A nanobody against the UPF0102 protein DCP12_04020

The target was the UPF0102 protein DCP12_04020 from Hyphomicrobiales, possibly just one domain of it.

Target sequence: MKNPKNKQKPDTQNTSKQNKVRRQQAFKQGRRAEAYARWVLCAKGYRLLVRNFRHPLGEVDLILRRGRLLVFVEVKFRADSDASAYAVSPAQWRRISAGARGFVARHPYYAGHVWRFDLFVVAAMGRFQHKKNFWRP

Starting nanobody: EVQLVESGGGLVQPGGSLRLSCAASGRTSSILLRGWFRQAPGQEREFVALIAISSSSTDYSDSAKGRFTISRDNAKNTVYLQMNSLKPEDTGVYFCAALGGGPKFTTYWGQGTQVTVSS

In silico complex, binder last:
């Protein structure tokens, strides 16, 4: 399991105690965002296959199925869920797509499924957005 | 250790309205999400609406959008589903549900209330 992400790290506080609190808060927010995503997606009829899939070349937060649709979901926590949160970095795409290819290589049953790459964003105060087909090859 | 109790179901003519209530009791301070689901005879349970407790952010199924509204009353620990322009295909048992925020993220379910839309 990768550690909770901290996308913005201002280097304004230099105490070991404050760094520990910041890491604990990020971990709790990441677990909470994942729980939101799982609940919402399963409620909408997606079947969860794997959480936190790890592969040497990549990772996928949630892998789900709905019929012959195989969905690879990145879950993000953001203080603001506006358009700047949706920029696609090449490194992030590489990790997610490599993880997806690794998953299907290990589970050939899904080779004929249609793949979709989604983003699920949970903002402060529990607002959330599910962006379908966010990453396109 | 969260209990959910639905009420407000009944028989209504097409085009009519109903308001369902879901009262929560027990350790409710940790609840993250609440929602409504329904199950018609011979069908699987399906999603209708949800609300995030801390933000009041909502989401709806395609069949519910524009006709149903989920809302809440924090003082009463109660979530509502206002159902307008009801159709026979809305007939079923309506369940409320809640996502707990404890270490296991347990889902709690009510026992259901019958809604019948009869022509």
């Amino acid at each position: 399991m990768k550690n909770p992400k901290n996308k913005q790290k201002p280097d304004t506080q230099n105490t070991s105690k404050q760094n520990k609190v910041r890491r604990q808060q990020a971990f709790k927010q990441g677990r909470r965002a994942e729980a939101y995503a799982r609940w919402v997606l399963c409620a909408k009829g997606y079947r969860l296959l794997v959480r936190n899939f790890r592969h040497p070349l990549g990772e996928v937060d949630l892998i789900l199925r709905r019929g012959r649709l195989l969905v690879f979901v990145e879950v993000k926590f953001r203080a603001d869920s506006d358009a700047s949160a949706y920029a696609v970095s090449p490194a992030q795409w590489r990790r997610i797509s490599a993880g997806a290819r690794g998953f299907v290589a290990r589970h050939p049953y899904y080779a004929g499924h249609v793949w979709r790459f989604d983003l699920f964003v949970v903002a402060a105060m529990g607002r959330f957005q599910h962006k379908k087909n966010f990453w396109r090859p | 250790e969260v209990q959910l109790v639905e009420s407000g179901g009944g028989l209504v003519q097409p085009g009519g309205s109903l308001r369902l209530s879901c009262a929560a009791s027990g350790r409710t301070s940790s609840i993250l999400l609440r929602g409504w689901f329904r199950q018609a005879p011979g069908q699987e349970r399906e999603f209708v609406a949800l609300i995030a407790i801390s933000s009041s952010s909502t989401d709806y199924s395609d069949s519910a959008k524009g006709r149903f509204t989920i809302s809440r009353d924090n003082a009463k620990n109660t979530v509502y589903l206002q159902m307008n322009s009801l159709k026979p295909e809305d007939t079923g048992v309506y369940f409320c549900a809640a996502l707990g925020g404890g270490p296991k993220f347990t889902t709690y379910w009510g026992q259901g209330t019958q809604v019948t839309v009869s022509s």

The site spanned a helical stretch of the target from R31 to K44, along with M125 in a loop and G126 to F128 in a strand. Numbering ran sequentially along each chain, without an antibody scheme. Every structure and binding effect here was a computed, presumably reasonable guess, and none was measured. Each candidate was built on and compared with the best design so far, the template.

We began in CDR2 with S57T, where the serine lay against target R127. The candidate was superior by the score and became the template. The threonine packed on target F128 instead, perhaps because its extra methyl suited the ring. CDR3 also gained backbone hydrogen bonds to target R32, though a few packing contacts were lost elsewhere.

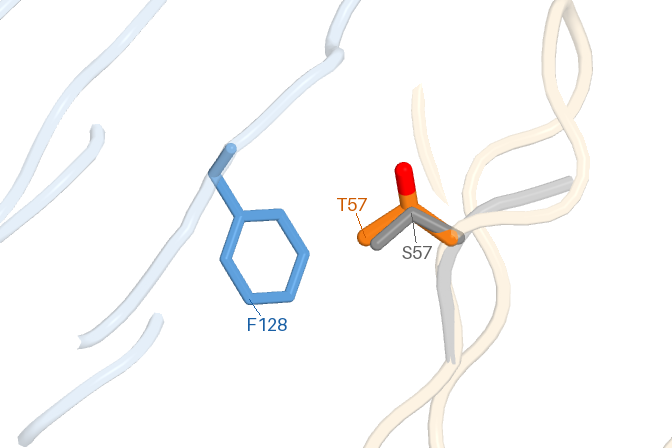
S57T near target F128, with the old binder laid onto the new pose; in close-ups the old side chain is gray, the new one orange and target residues blue. Throughout, dashed lines are the polar contacts of just the one model drawn; the description keeps to bonds found in a majority of the models.

Nearby, S54R replaced a serine that touched target M125. This change was predicted to boost binding and was kept. The arginine touched the same methionine, so the contacts did not explain the gain.

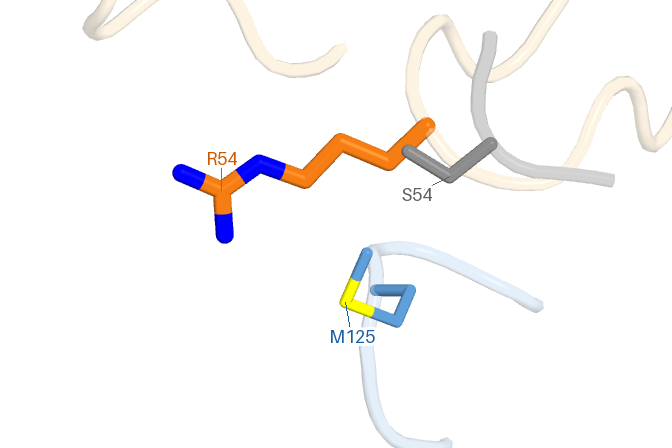
S54R beside target M125.

In CDR1, L32W enlarged a leucine resting on target Y36. By the score it was far inferior. The tryptophan reached target R32 as well as Y36, but binder G102 and F105 lost their hold on R32, and binder L50 left target W39. The large ring may have crowded its neighbors.

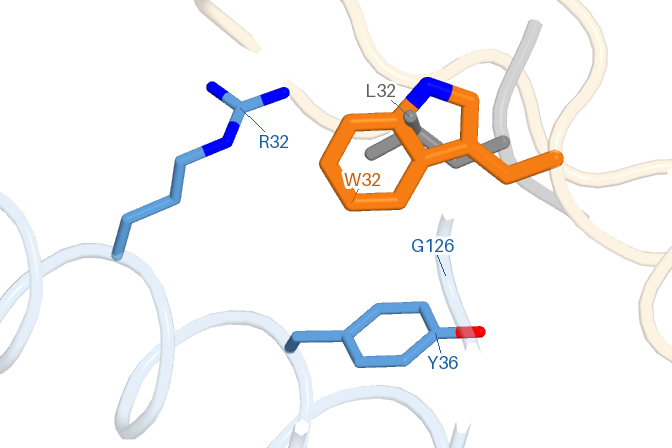
L32W with target R32, Y36 and G126.

L99R put a charge into CDR3, where the leucine packed against target Y36 and W39. The prediction was diminished binding. The pose shifted, the arginine settled on target A43, and binder L32 and L33 both left Y36. Leucine's size and shape probably suited that aromatic surface better.

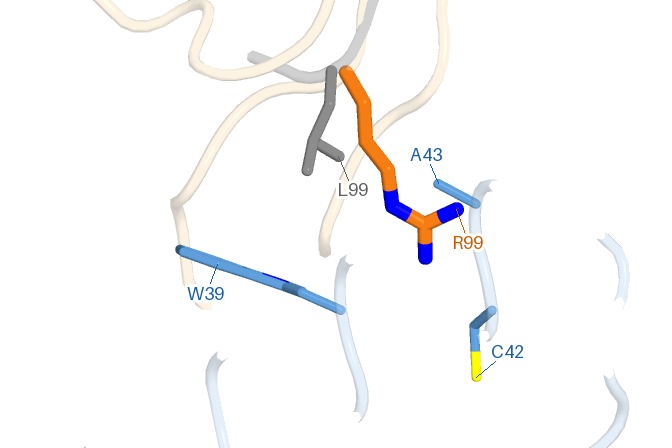
L99R with target W39, C42 and A43, the old binder laid onto the new pose.

A52Y changed a CDR2 alanine that only grazed target Y36 and G126. This candidate was far inferior by the score, and its position on the target could not be reliably predicted. Most likely there was no room for a tyrosine.

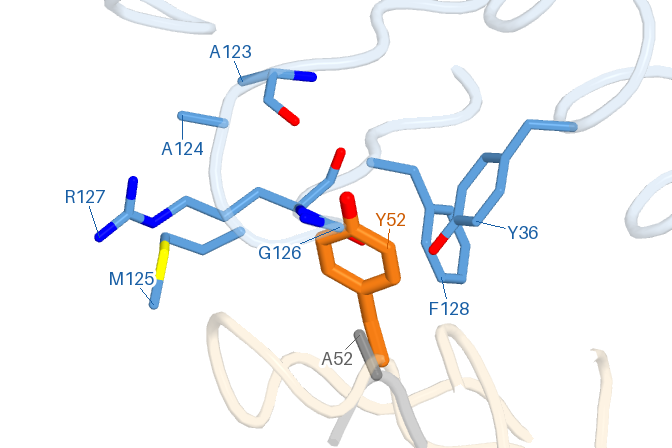
A52Y laid onto the earlier design's pose, with target Y36 and A123 to F128.

Next came S56G+G101A. The CDR2 serine had no lasting target contact, while the CDR3 glycine made a backbone hydrogen bond to target R32. The pair was predicted to boost binding, and both changes entered the template. G56 stayed clear of the target and A101 merely brushed R32. Binder L32, F37 and L50 regained target R32, W39 and F128, respectively, while some other packing was lost. The loops may have settled differently, but neither change could be credited alone.

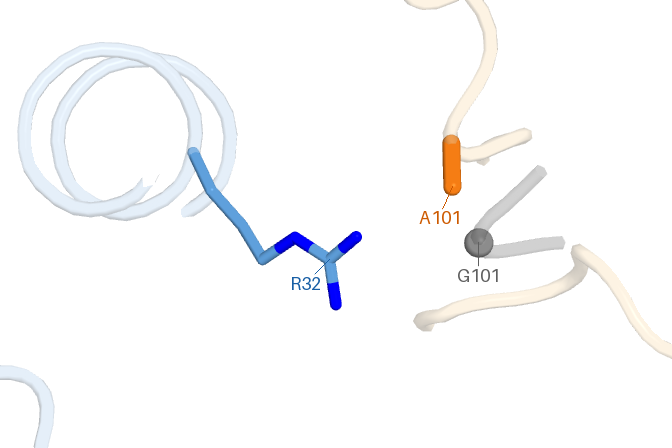
G101A beside target R32.

F105L removed a CDR3 ring that lay across target R31, R32 and A35. Predicted binding was greatly diminished. The leucine kept only A35, and binder F37 and A97 came off target W39. A flat ring can cover the long stems of arginines, which leucine was apparently too small to do.

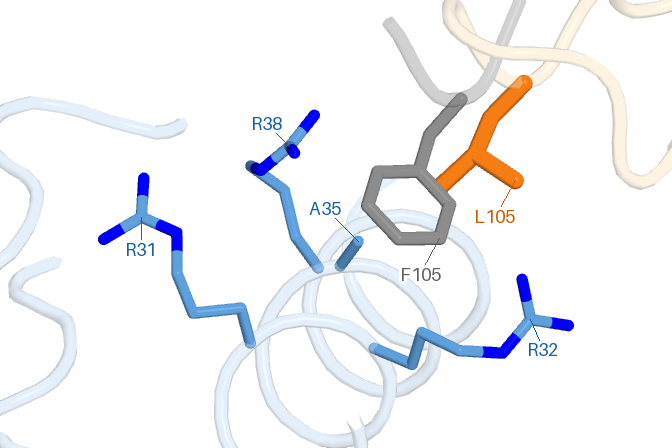
F105L with target R31, R32, A35 and R38.

F105L+T107R combined that change with replacement of a CDR3 threonine that packed on and hydrogen-bonded to target W39. The result was far inferior by the score. In a shifted pose, L105 moved to W39 and R107 bonded to the backbone of target C42. Since F105L had been costly alone, the arginine's own effect was unclear.

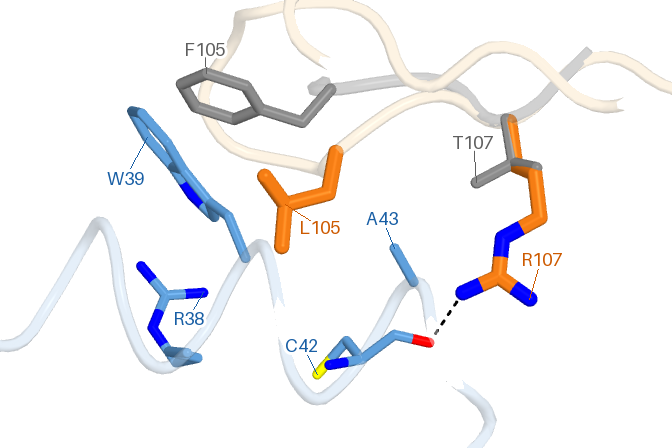
F105L+T107R with target R38, W39, C42 and A43, the old binder laid onto the new pose.

R54S+F105L restored the original serine beside target M125 and again removed the ring from target R31, R32 and A35. It was predicted to diminish binding sharply. S54 still touched M125, but L105 held only A35, and binder P103 lost its backbone hydrogen bond to R31. The missing ring was probably explanation enough.

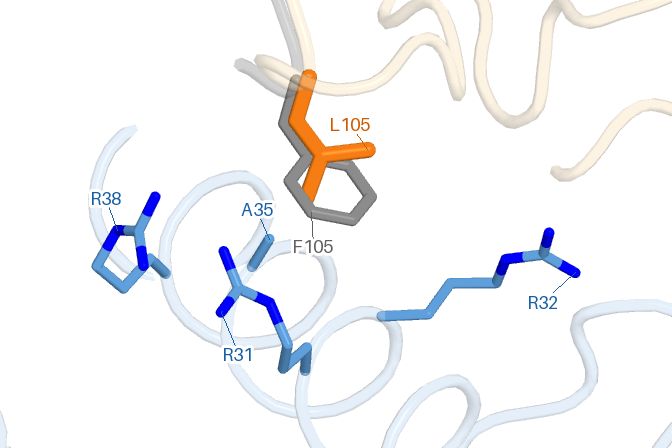
F105L with target R31, R32, A35 and R38.

L99I+F105W altered both the leucine on target W39 and the phenylalanine on target R31, R32 and A35. By the score, the pair was markedly inferior. The pose moved, I99 made no consistent contact, and W105 went to W39. Similar chemistry was apparently no substitute for shape, though the two effects could not be separated.

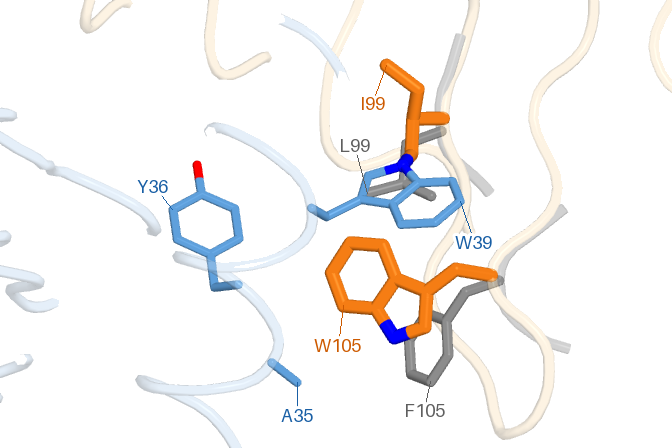
L99I+F105W with target A35, Y36 and W39, the old binder laid onto the new pose.

With L99F, only the leucine on target W39 changed. The candidate was inferior by the score. Like arginine before it, phenylalanine ended up on target A43 in a shifted pose, with binder L32 and L33 off target Y36. That parallel suggested a problem of fit more than of charge.

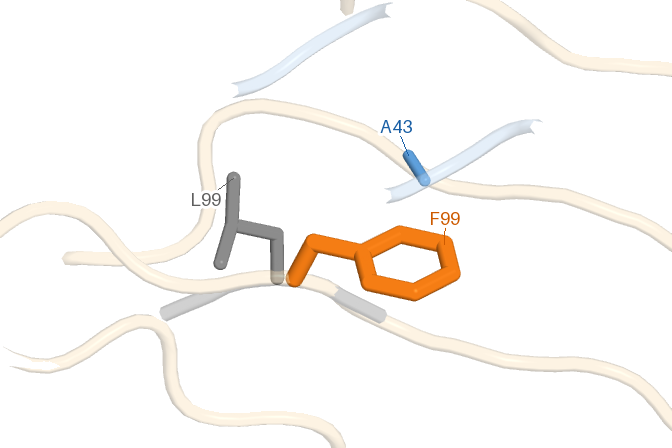
L99F beside target A43, the old binder laid onto the new pose.

G100I added a branched side chain at a CDR3 glycine with no stable target contact. Predicted binding was essentially unchanged, and the template stayed. The isoleucine found no partner either, presumably lying outside the interface, though binder T107 lost its packing on target W39.

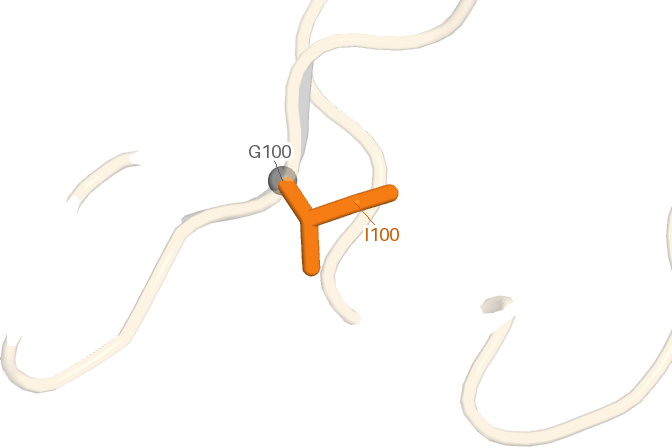
G100I, with no target residue close enough to draw.

R54F+T107G replaced the arginine on target M125 and the threonine bonded to target W39. This pair was predicted to diminish binding greatly. F54 kept M125, but G107 hardly reached W39, and binder L32 lost target R32 and Y36. Glycine may have loosened CDR3, but either change could have been responsible.

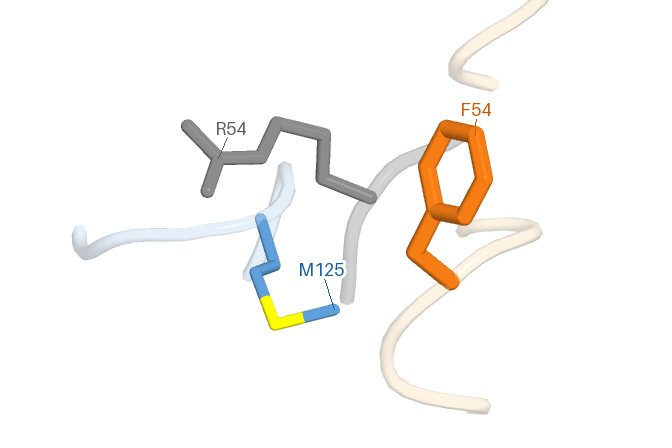
R54F beside target M125.

A98S added a hydroxyl to a CDR3 alanine in faint contact with target W39. It proved inferior by the score. The serine's contact was just as faint, leaving no clear explanation at the interface.

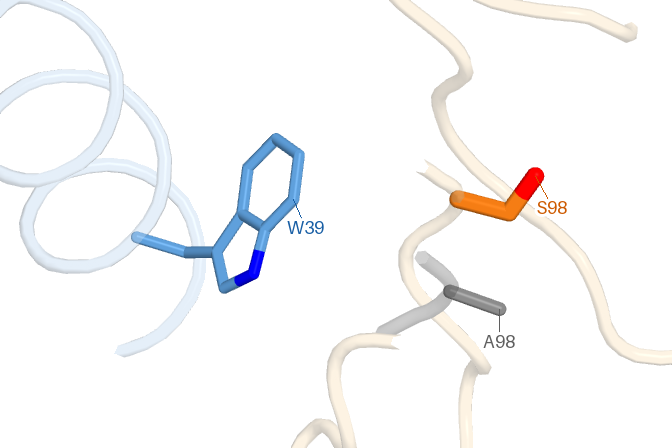
A98S near target W39.

L32N+A97L changed the leucine on target R32 and Y36 together with an alanine on target W39. The score placed it as far inferior. The pose shifted, N32 lost steady contact, and L97 only skimmed target P108. Framework F37 and F47 came off target W39 and A43. Lost nonpolar packing at binder position 32, added bulk at 97, or both could have done this.

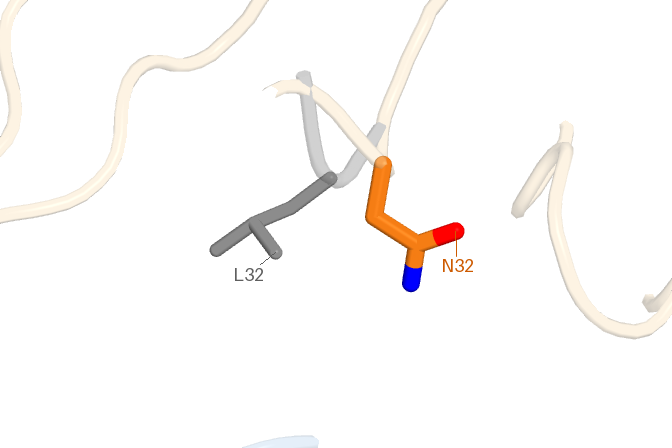
L32N, with the old binder laid onto the new pose and no target residue close enough to draw.

D59E lengthened the CDR2 aspartate that formed a salt bridge with target K44. The score was about level, and the change was not adopted. Glutamate kept the bridge and added packing on target F128, while binder S55 gained hydrogen bonds to the target backbone. Either acid seemed able to serve the lysine.

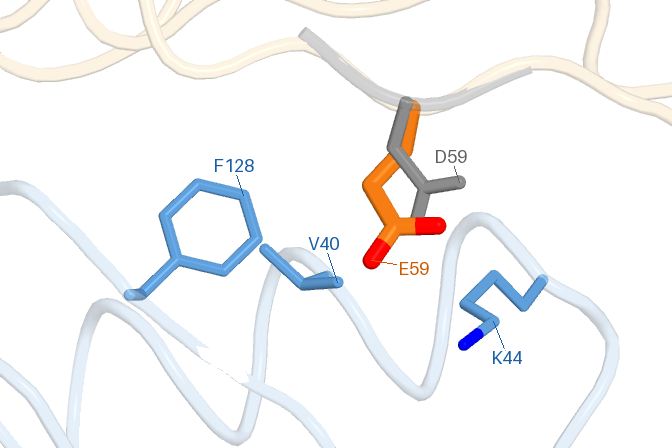
D59E with target V40, K44 and F128.

T107D placed an acid where threonine packed on and hydrogen-bonded to target W39. Predicted binding held about steady, so the template stood. The aspartate gave up W39 for a salt bridge with target R38, and binder P103 lost its bond to target R31. Gains and losses may simply have cancelled.

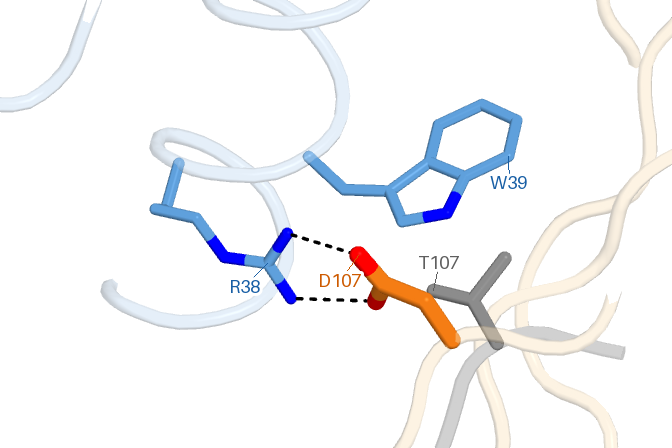
T107D with target R38 and W39.

The best design overall carried S54R+S56G+S57T+G101A. It was far superior to the start by the score, with a confidently predicted interface.

Final nanobody: EVQLVESGGGLVQPGGSLRLSCAASGRTSSILLRGWFRQAPGQEREFVALIAIRSGTTDYSDSAKGRFTISRDNAKNTVYLQMNSLKPEDTGVYFCAALGAGPKFTTYWGQGTQVTVSS

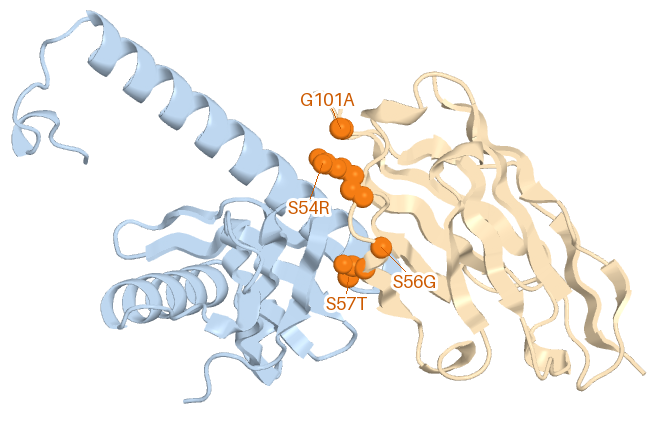
The whole final complex, with the target pale blue, the binder pale orange and side chains that differ from the start as orange spheres.

What did this target want? The predictions favored a close nonpolar fit around its Y36 and W39, supplied by binder L32, L33, F37, L50, A97 and L99, with binder F47 on target A43 and K44. Leucine did best of the residues tried at binder positions 32 and 99, as did phenylalanine at 105, covering target R31, R32 and A35. Alanine was preferred at binder positions 52 and 98.

Toward the target's loop and strand, the predictions favored binder R54 on M125 and T57 on F128, with S55 bonding to the M125 backbone. Binder G56 and A101 were supported only as a pair. Either acid at binder position 59 could meet target K44, and position 107 accepted threonine for target W39 or aspartate for target R38. The things to avoid were bulkier residues at binder positions 32, 52 and 99, loss of the ring at 105, and changes that pulled the nanobody out of its pose on the helix.